# A nanobody interface with the ribonuclease P protein

The target was the protein component of ribonuclease P, the enzyme that trims precursor tRNA, from a Gammaproteobacteria bacterium.

Target sequence: MVAEWSFPRTRKLRKPDEFGRVYRDNQHRVRGQYFTVLAFSRFREVDNNCAGDTIRQSIGVTRLGVVVSKKVSKLAVQRNRIKRLIRESFRHQDFLPKGVDFVVIAKPKASQASNEQLVKELTDLWKKVHRRCATYSSP

Starting nanobody: EVKLVESGGGLVQPGGSLRLSCAASGSIHDLFRMGWYRQTPGKQRDLVADIFEDVGPFYGDSVKGRFTISRDNTKNTVYLQMNSLKPEDTAVYYCYGDTFDMPQYWGQGTQVTVSS

The two are predicted to dock like this:
């Protein structure tokens, strides 16, 4: 009944395979002026022990990968600012779906934007991707 | 607009080598993913290899250890070095690119034929 108010900080995409899977197989892309969000929902088919049919079930926790390359800014302090804003925006989401790998990719224009502009867009993008994940048709 | 132009295809004997090139032109700063797919008649396109801006390359299982993908970011060109070629590598090889903001881009394809 009680929703989790925060995601564990250790729920990051870390391995190249994990990023590569999202890049190749994402089901949803939402985009803005400063960011693109990729979403890969993880499902497995599970037998219903009582009925012998199969259903799709989300597996695992939702995770985040953050991509802010040197094309966005050569200054590490700028890249770290943008990474922090992305991570904080993710932590503030109350209703992100379970079992999704998200990758957020910053665009070069993000380096010129204020924190307020970046946070506003991230909030909008999280709402958009949540709607698309909810209508994708899985528990 | 992005345009992809493949080159380097041709006929080679089994055990031989070829090097494919794919040059991207136009407004290409945002190409995050580039790579190669191949298609034999009557089959879907299969991933051969791709390379991302931020992580190392990935290979399809049938080409691991034989093919090497590399990217020259100054020329926005991706290369596929194909060694130890086998008849089953015969296909049309398509270069492909993705900015994640627009539809994927595809080259017109280059034929690779491995025949004794």
């Amino acid at each position: 009944m009680v929703a989790e108010w925060s995601f564990p900080r250790t729920r990051k995409l870390r391995k190249p395979d994990e990023f590569g899977r999202v890049y190749r197989d994402n089901q949803h892309r939402v985009r803005g002026q400063y960011f693109t969000v990729l979403a890969f929902s993880r499902f497995r088919e599970v037998d219903n022990n009582c009925a012998g049919d199969t259903i799709r079930q989300s597996i695992g926790v939702t995770r985040l990968g953050v991509v802010v390359s040197k094309k966005v800014s050569k200054l590490a302090v700028q890249r770290n600012r943008i990474k922090r804003l992305i991570r904080e925006s993710f932590r503030h989401q109350d209703f992100l779906p379970k079992g999704v790998d998200f990758v957020v990719i910053a665009k070069p224009k993000a380096s010129q934007a204020s924190n307020e502009q970046l946070v506003k867009e991230l909030t909008d993008l999280w709402k958009k991707v949540h709607r698309r994940c909810a209508t994708y048709s899985s528990p | 607009e992005v345009k992809l132009v493949e080159s380097g295809g041709g006929l080679v004997q089994p055990g031989g080598s070829l090097r494919l090139s794919c040059a991207a032109s136009g407004s290409i700063h945002d190409l995050f993913r580039m790579g190669w797919y191949r298609q034999t008649p009557g089959k879907q396109r299969d991933l051969v290899a791709d390379i991302f801006e931020d992580v190392g390359p990935f290979y399809g299982d049938s080409v691991k250890g034989r093919f090497t993908i590399s990217r020259d970011n100054t020329k926005n060109t991706v290369y596929l070095q194909m060694n130890s070629l086998k008849p089953e590598d015969t296909a049309v090889y398509y270069c492909y690119g993705d900015t994640f903001d627009m539809p994927q881009y595809w080259g017109q394809g280059t034929q690779v034929t491995v025949s004794s």

Residues are numbered sequentially along each chain, without an antibody scheme. All structures and effects on binding were computed from modelled interfaces, and none was measured.

In the starting design, the binder's CDR2 lay along the target helix bearing Pro16, Phe19, Gly20 and Tyr23, and reached target Ser69 and Lys71. From CDR1, Phe32 rested against target Tyr23, Val67 and Ile105. In CDR3, Phe100 packed on target Tyr23, Arg29, Leu38 and Ile105, flanked by Asp98 and Asp101, which formed salt bridges with target Arg29 and Lys107, respectively.

Each mutant was compared with the parent sequence, the best design at that point. Substitutions always refer to the binder.

## CDR2 and CDR3 across the helix and strands

With p.Phe58Asp/p.Asp98Glu, predicted affinity fell sharply. Phe58 had covered target Pro16, Asp17 and Gly20, while Asp98 had paired with target Arg29. A carboxylate near target Asp17 may have been unwelcome, but the mutant had no reliable pose in which to check this.

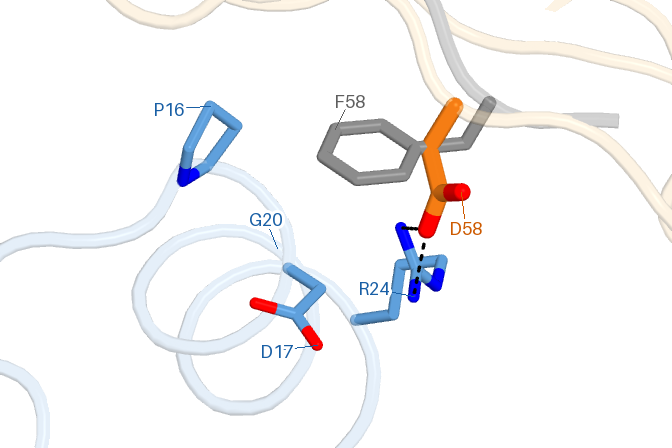
The p.Phe58Asp site beside target Pro16, Asp17, Gly20 and Arg24, with the old side chain in gray, the new one in orange and target residues in blue. Throughout, dashed lines are the polar contacts of just the one model drawn; the text goes by what most predictions agree on, which may be fewer bonds.

The mutant p.Phe52Ile/p.Phe100Tyr/p.Pro103Asp improved predicted binding and became the parent sequence. The pose shifted: Ile52 kept target Tyr23 but left Gly20, and Tyr100 lay against target Ile105, Lys107 and Pro108, with a backbone hydrogen bond to Thr36. Binder Met102 now packed on target Tyr23. Where Pro103 had made no lasting contact, Asp103 formed a salt bridge with target Arg31. This arrangement apparently outweighed the salt bridges lost by binder Glu53 and Asp98, though no single substitution could be credited.

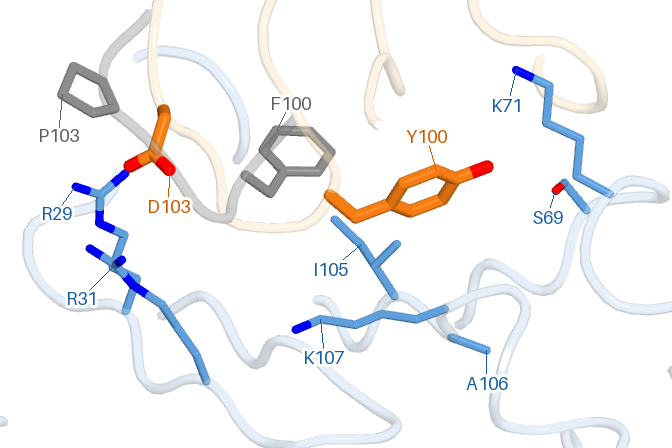
The p.Phe100Tyr/p.Pro103Asp sites in superimposed designs, with target Arg29, Arg31, Ile105 and Lys107.

## The loops around target Tyr23 and Ile105

Predicted binding was greatly reduced by p.Phe32Val/p.Val55Gln/p.Tyr100Asp, and no dependable pose emerged. Val55 had only grazed target Val67, whereas Phe32 and Tyr100 had both packed on target Ile105. Removing both rings plausibly left too little nonpolar surface against that strand.

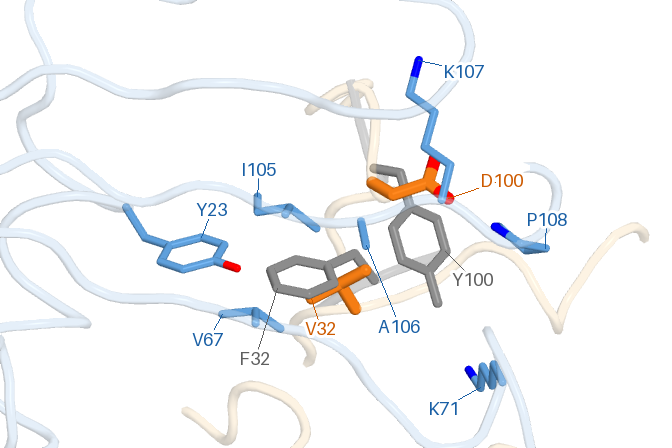
The p.Phe32Val/p.Tyr100Asp sites with target Tyr23, Val67, Ile105 and Pro108.

For p.Arg33Phe/p.Phe58Val/p.Met102Val, predicted affinity was much lower. Arg33 had leaned on target Tyr23, Phe58 on Pro16 and Asp17, and Met102 on Tyr23, Arg29 and Leu38. Short, branched valine may have lacked methionine's reach, although the mutant's placement was too uncertain to tell.

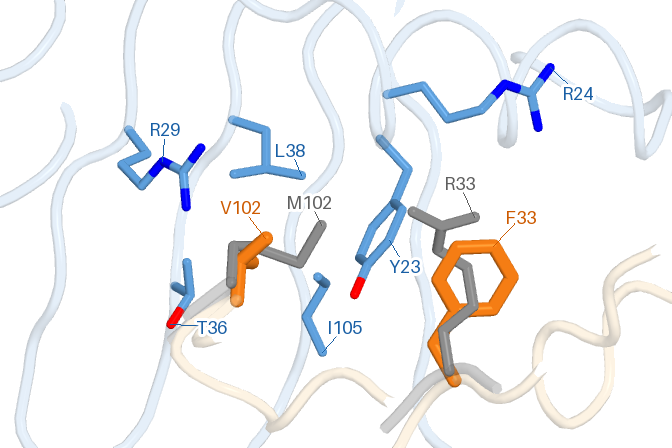
The p.Arg33Phe/p.Met102Val sites with target Tyr23, Arg24, Arg29 and Leu38.

## CDR2 and the target's Ser69–Lys71 loop

The pair p.Glu53Phe/p.Asp54Phe was expected to hurt binding severely. Glu53 had packed on target Lys71, and Asp54 had touched target Ser69 and hydrogen-bonded to the Lys70 backbone. Two acids beside a basic loop were gone, but with no credible pose, the contacts did not establish the cause.

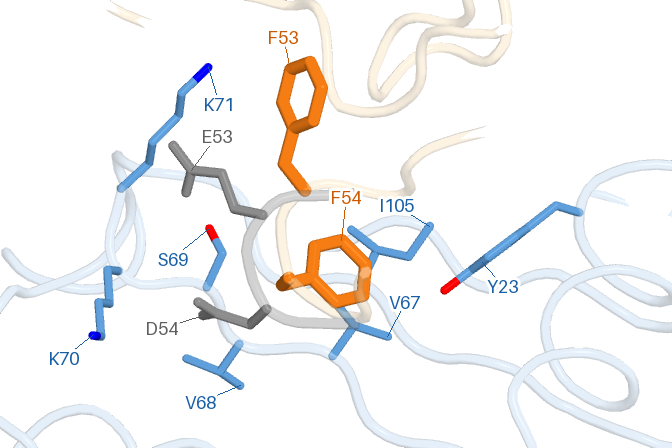
The p.Glu53Phe/p.Asp54Phe sites in superimposed designs, with target Val67, Ser69, Lys70 and Lys71.

Predicted affinity fell with p.Asp54Trp/p.Met102Trp. Trp54 packed on target Val67 and Ser69 without the hydrogen bond to Lys70. Trp102 kept methionine's packing partners but lost its backbone hydrogen bond to target Arg29. Despite new salt bridges elsewhere, binder Phe32 left target Val67 and Tyr100 stopped packing on Lys107, suggesting that the bulky indoles disturbed the fit.

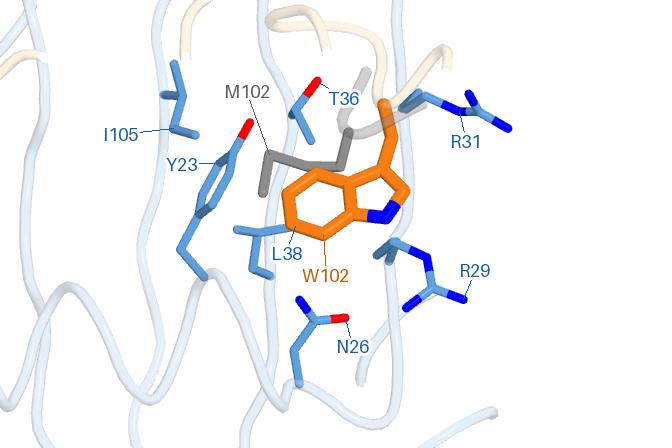
The p.Met102Trp site with target Tyr23, Arg29, Leu38 and Ile105.

## Nonpolar contacts and their basic surroundings

The substitutions p.Phe32Asp/p.Gly56Met/p.Asp101Gly lowered predicted affinity markedly and left the pose unresolved. Gly56 had made no persistent contact. Asp32, however, put a charge where a ring had met target Tyr23, Val67 and Ile105, and Gly101 could not supply the salt bridge to target Lys107. Either loss could have mattered.

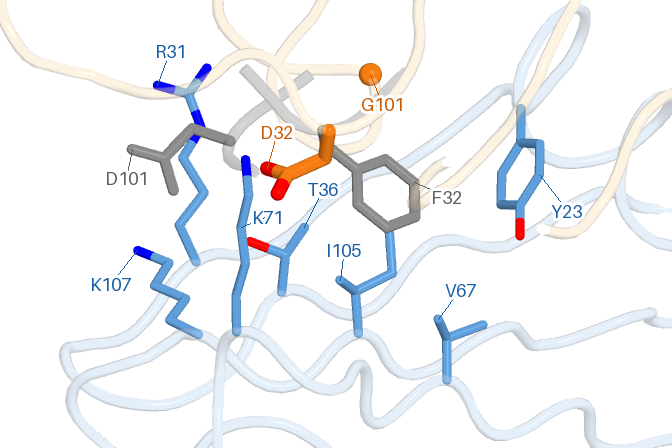
The p.Phe32Asp/p.Asp101Gly sites in superimposed designs, with target Tyr23, Arg31, Val67 and Lys107.

With p.Glu53Phe/p.Gln104Arg, predicted affinity rose, and this mutant became the parent sequence. Phe53 packed on both target Lys70 and Lys71, extending the glutamate's contact with Lys71, plausibly because a ring can lie along lysine's hydrocarbon stem. Arg104 only brushed target Tyr23 and Arg24, where glutamine had made no steady contact. Binder Met102 also reached target Ile105, and binder Arg71 no longer sat close to the like charge of target Lys71.

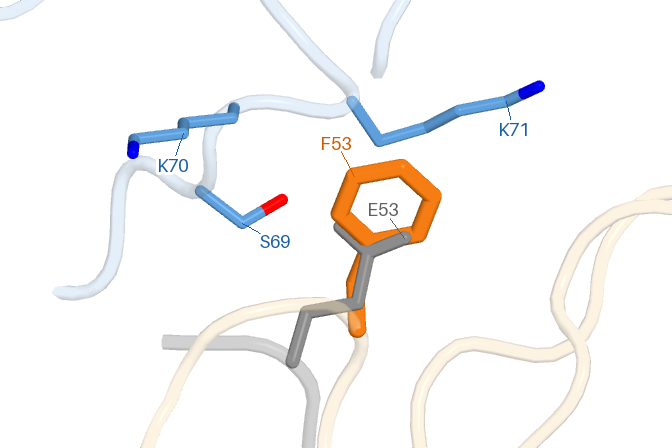
The p.Glu53Phe site with target Ser69, Lys70 and Lys71.

Next, p.Phe32Ile/p.Arg33Gly/p.Asp54Phe improved predicted binding and was carried forward as the parent sequence. Ile32 retained only target Tyr23, while Phe54 moved from aspartate's place by the loop to pack on target Phe19, Tyr23, Val67 and Ile105, largely Phe32's former patch. Gly33 scarcely touched the target and removed a positive charge near its Arg24, which now paired with binder Asp50. Binder Leu31 gained a backbone hydrogen bond to target Lys71, although Phe53 left Lys70.

Phe53 and Phe54 had fared poorly together while Phe32 and Arg33 were present. Trimming CDR1 may therefore have made room for the ring at 54, though Arg104 also distinguished the two mutants.

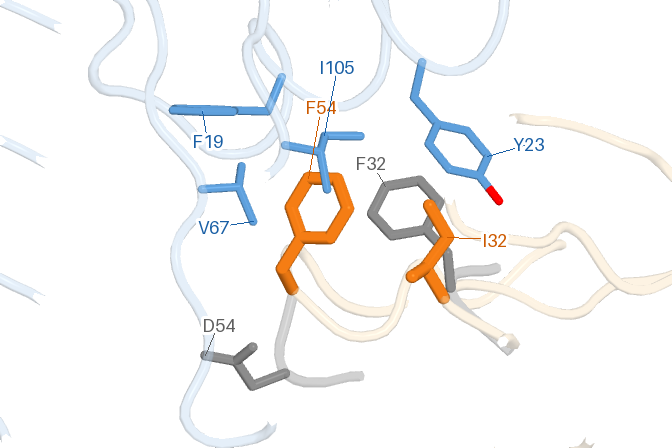
The p.Phe32Ile/p.Asp54Phe sites in superimposed designs, with target Phe19, Tyr23, Val67 and Ile105.

## The rim of target Tyr23 and the CDR3 strand contacts

Predicted binding was far weaker for p.Gly33Leu/p.Asp101Leu, which could not be placed with confidence. Leucine added bulk where Gly33 had just skimmed target Tyr23. At 101, it replaced an acid that had lain against target Arg31 and paired with Lys107, so lost charge complementarity was a reasonable suspect.

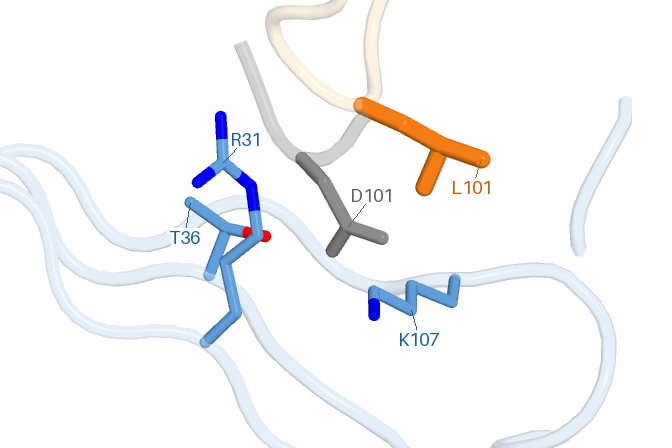
The p.Asp101Leu site with target Arg31, Thr36 and Lys107.

The mutant p.Ile32Val/p.Ile52Asn reduced predicted binding. Both new residues still packed on target Tyr23, but binder Leu31 lost its hydrogen bond to target Lys71 and Asp50 its salt bridge to Arg24. A smaller side chain at 32 and a polar one at 52 may have seated the loops less well, even though binder Phe54 and Val55 gained contacts.

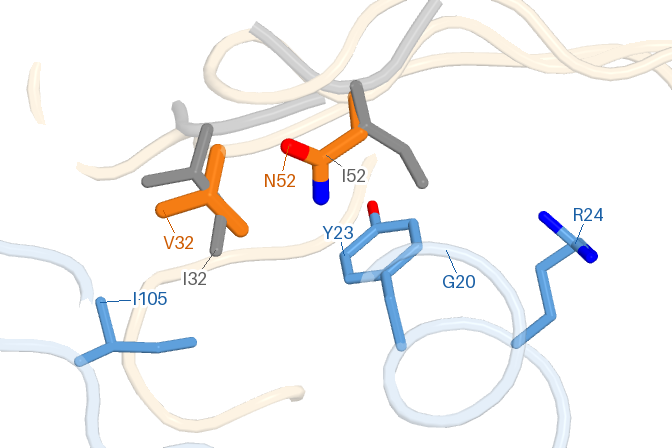
The p.Ile32Val/p.Ile52Asn sites with target Gly20, Tyr23, Arg24 and Ile105.

A steep fall in predicted affinity followed p.Ile52Pro/p.Phe54Met/p.Tyr100Trp. Pro52 still met target Tyr23, and Trp100 added target Lys71 and Ala106 to tyrosine's partners. Met54, though, touched only target Val67 and Ser69, giving up Phe19, Tyr23 and Ile105, and binder Val55 left target Pro16. Broader contact at 100 apparently could not offset the uncovered patch, and proline may also have strained CDR2.

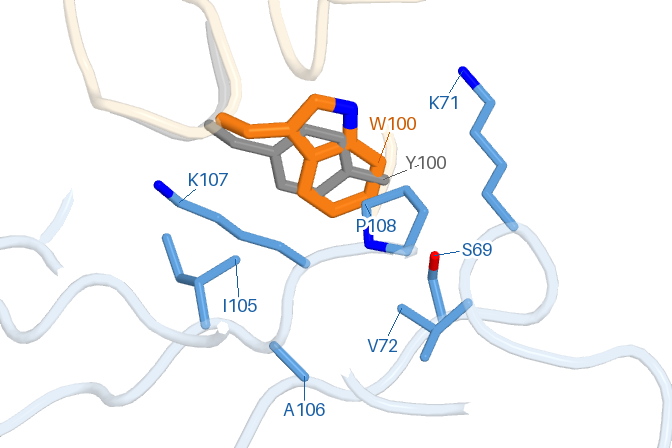
The p.Tyr100Trp site with target Lys71, Ile105, Ala106, Lys107 and Pro108.

For p.Gly33Gln/p.Asp98Asn/p.Tyr100Arg, predicted affinity was much lower and the pose indeterminate. Gln33 enlarged a residue beside target Tyr23, and Asn98 neutralized the acid hydrogen-bonded to it. Arg100 replaced a ring that had packed on target Lys107 with a like charge. Crowding or repulsion could have contributed.

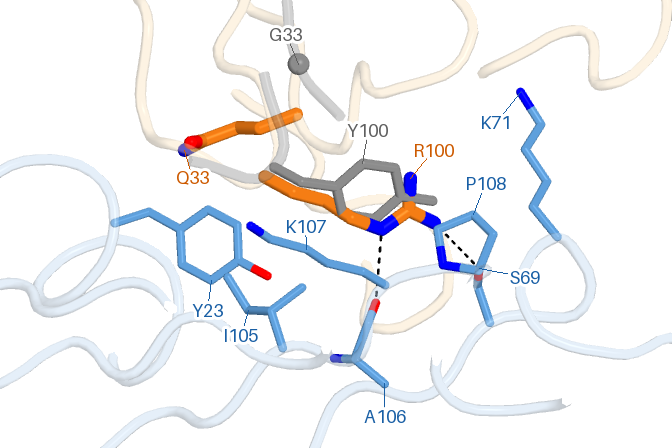
The p.Gly33Gln/p.Tyr100Arg sites with target Tyr23, Lys71, Ile105 and Lys107.

Although conservative, p.Phe58Tyr/p.Asp98Asn was expected to hurt binding. Tyr58 packed on target Arg24 as phenylalanine had, and Asn98 kept the packing and hydrogen bond with target Tyr23. These local contacts did not explain the decline. Elsewhere, binder Phe54 withdrew from target Tyr23 and Ile105, and binder Leu31 lost its bond to target Lys71, which may have outweighed new contacts around target Arg24.

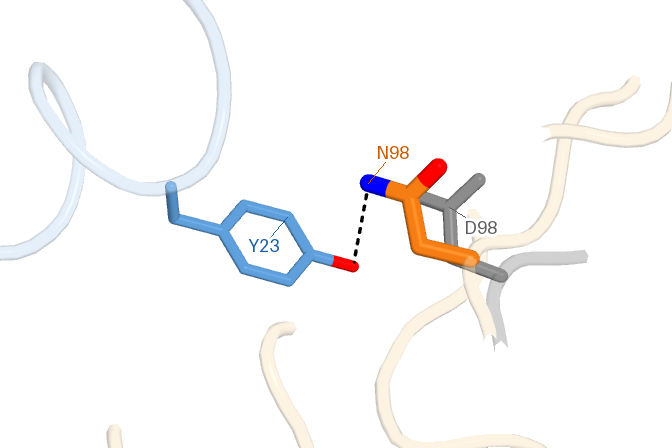
The p.Asp98Asn site beside target Tyr23.

With p.Ile32Met/p.Phe54Ile/p.Met102Gln, predicted binding was strongly reduced, and no trustworthy pose remained. All three original residues had packed on target Tyr23. Ile54 lacked the ring that had spanned target Phe19 to Ile105, and Gln102 brought a polar amide to a site beside target Leu38, so poorer nonpolar packing was a plausible cause.

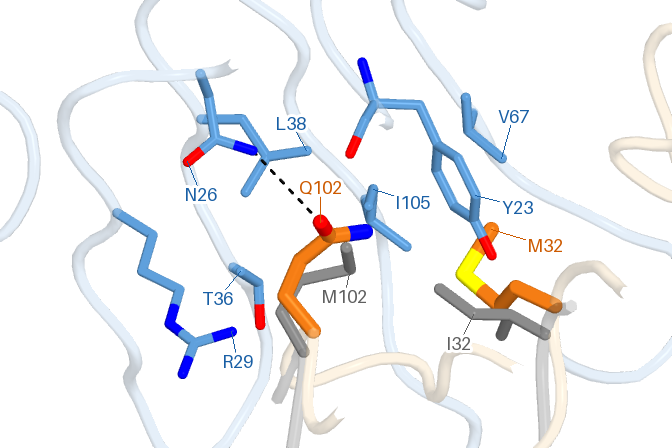
The p.Ile32Met/p.Met102Gln sites with target Tyr23, Arg29, Leu38 and Ile105.

## The whole interface

The best design carried p.Phe32Ile/p.Arg33Gly/p.Phe52Ile/p.Glu53Phe/p.Asp54Phe/p.Phe100Tyr/p.Pro103Asp/p.Gln104Arg. Its predicted affinity was far higher than the starting design's, and its interface was modelled with confidence.

Final sequence: EVKLVESGGGLVQPGGSLRLSCAASGSIHDLIGMGWYRQTPGKQRDLVADIIFFVGPFYGDSVKGRFTISRDNTKNTVYLQMNSLKPEDTAVYYCYGDTYDMDRYWGQGTQVTVSS

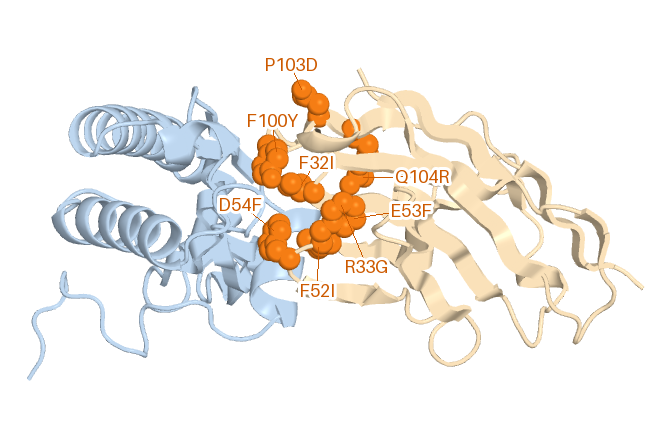
The whole final complex, with the target in pale blue, the binder in pale orange and side chains that differ from the start as orange spheres.

The predictions favored a nonpolar collar around target Tyr23, made of binder Ile32, Ile52, Phe54 and Met102, with Asp98 supplying a hydrogen bond. Phenylalanine at 54 also covered target Phe19, Val67 and Ile105, in a design with the smaller isoleucine at 32 and glycine at 33. Tyrosine at 100 suited the target's Ile105–Pro108 stretch, and backbone hydrogen bonds tied CDR3 to target Arg29, Arg31 and Thr36.

Around that core, the predictions favored acids facing the target's basic residues: binder Asp50 with Arg24, Asp101 with Lys107 and Asp103 with Arg31. They disfavored mutants that removed Asp101, replaced Asp98 or Met102, put a charge at 100, refilled position 33 or took the ring from 54. Because every mutant combined substitutions, these preferences were better supported as combinations than as rules for single positions.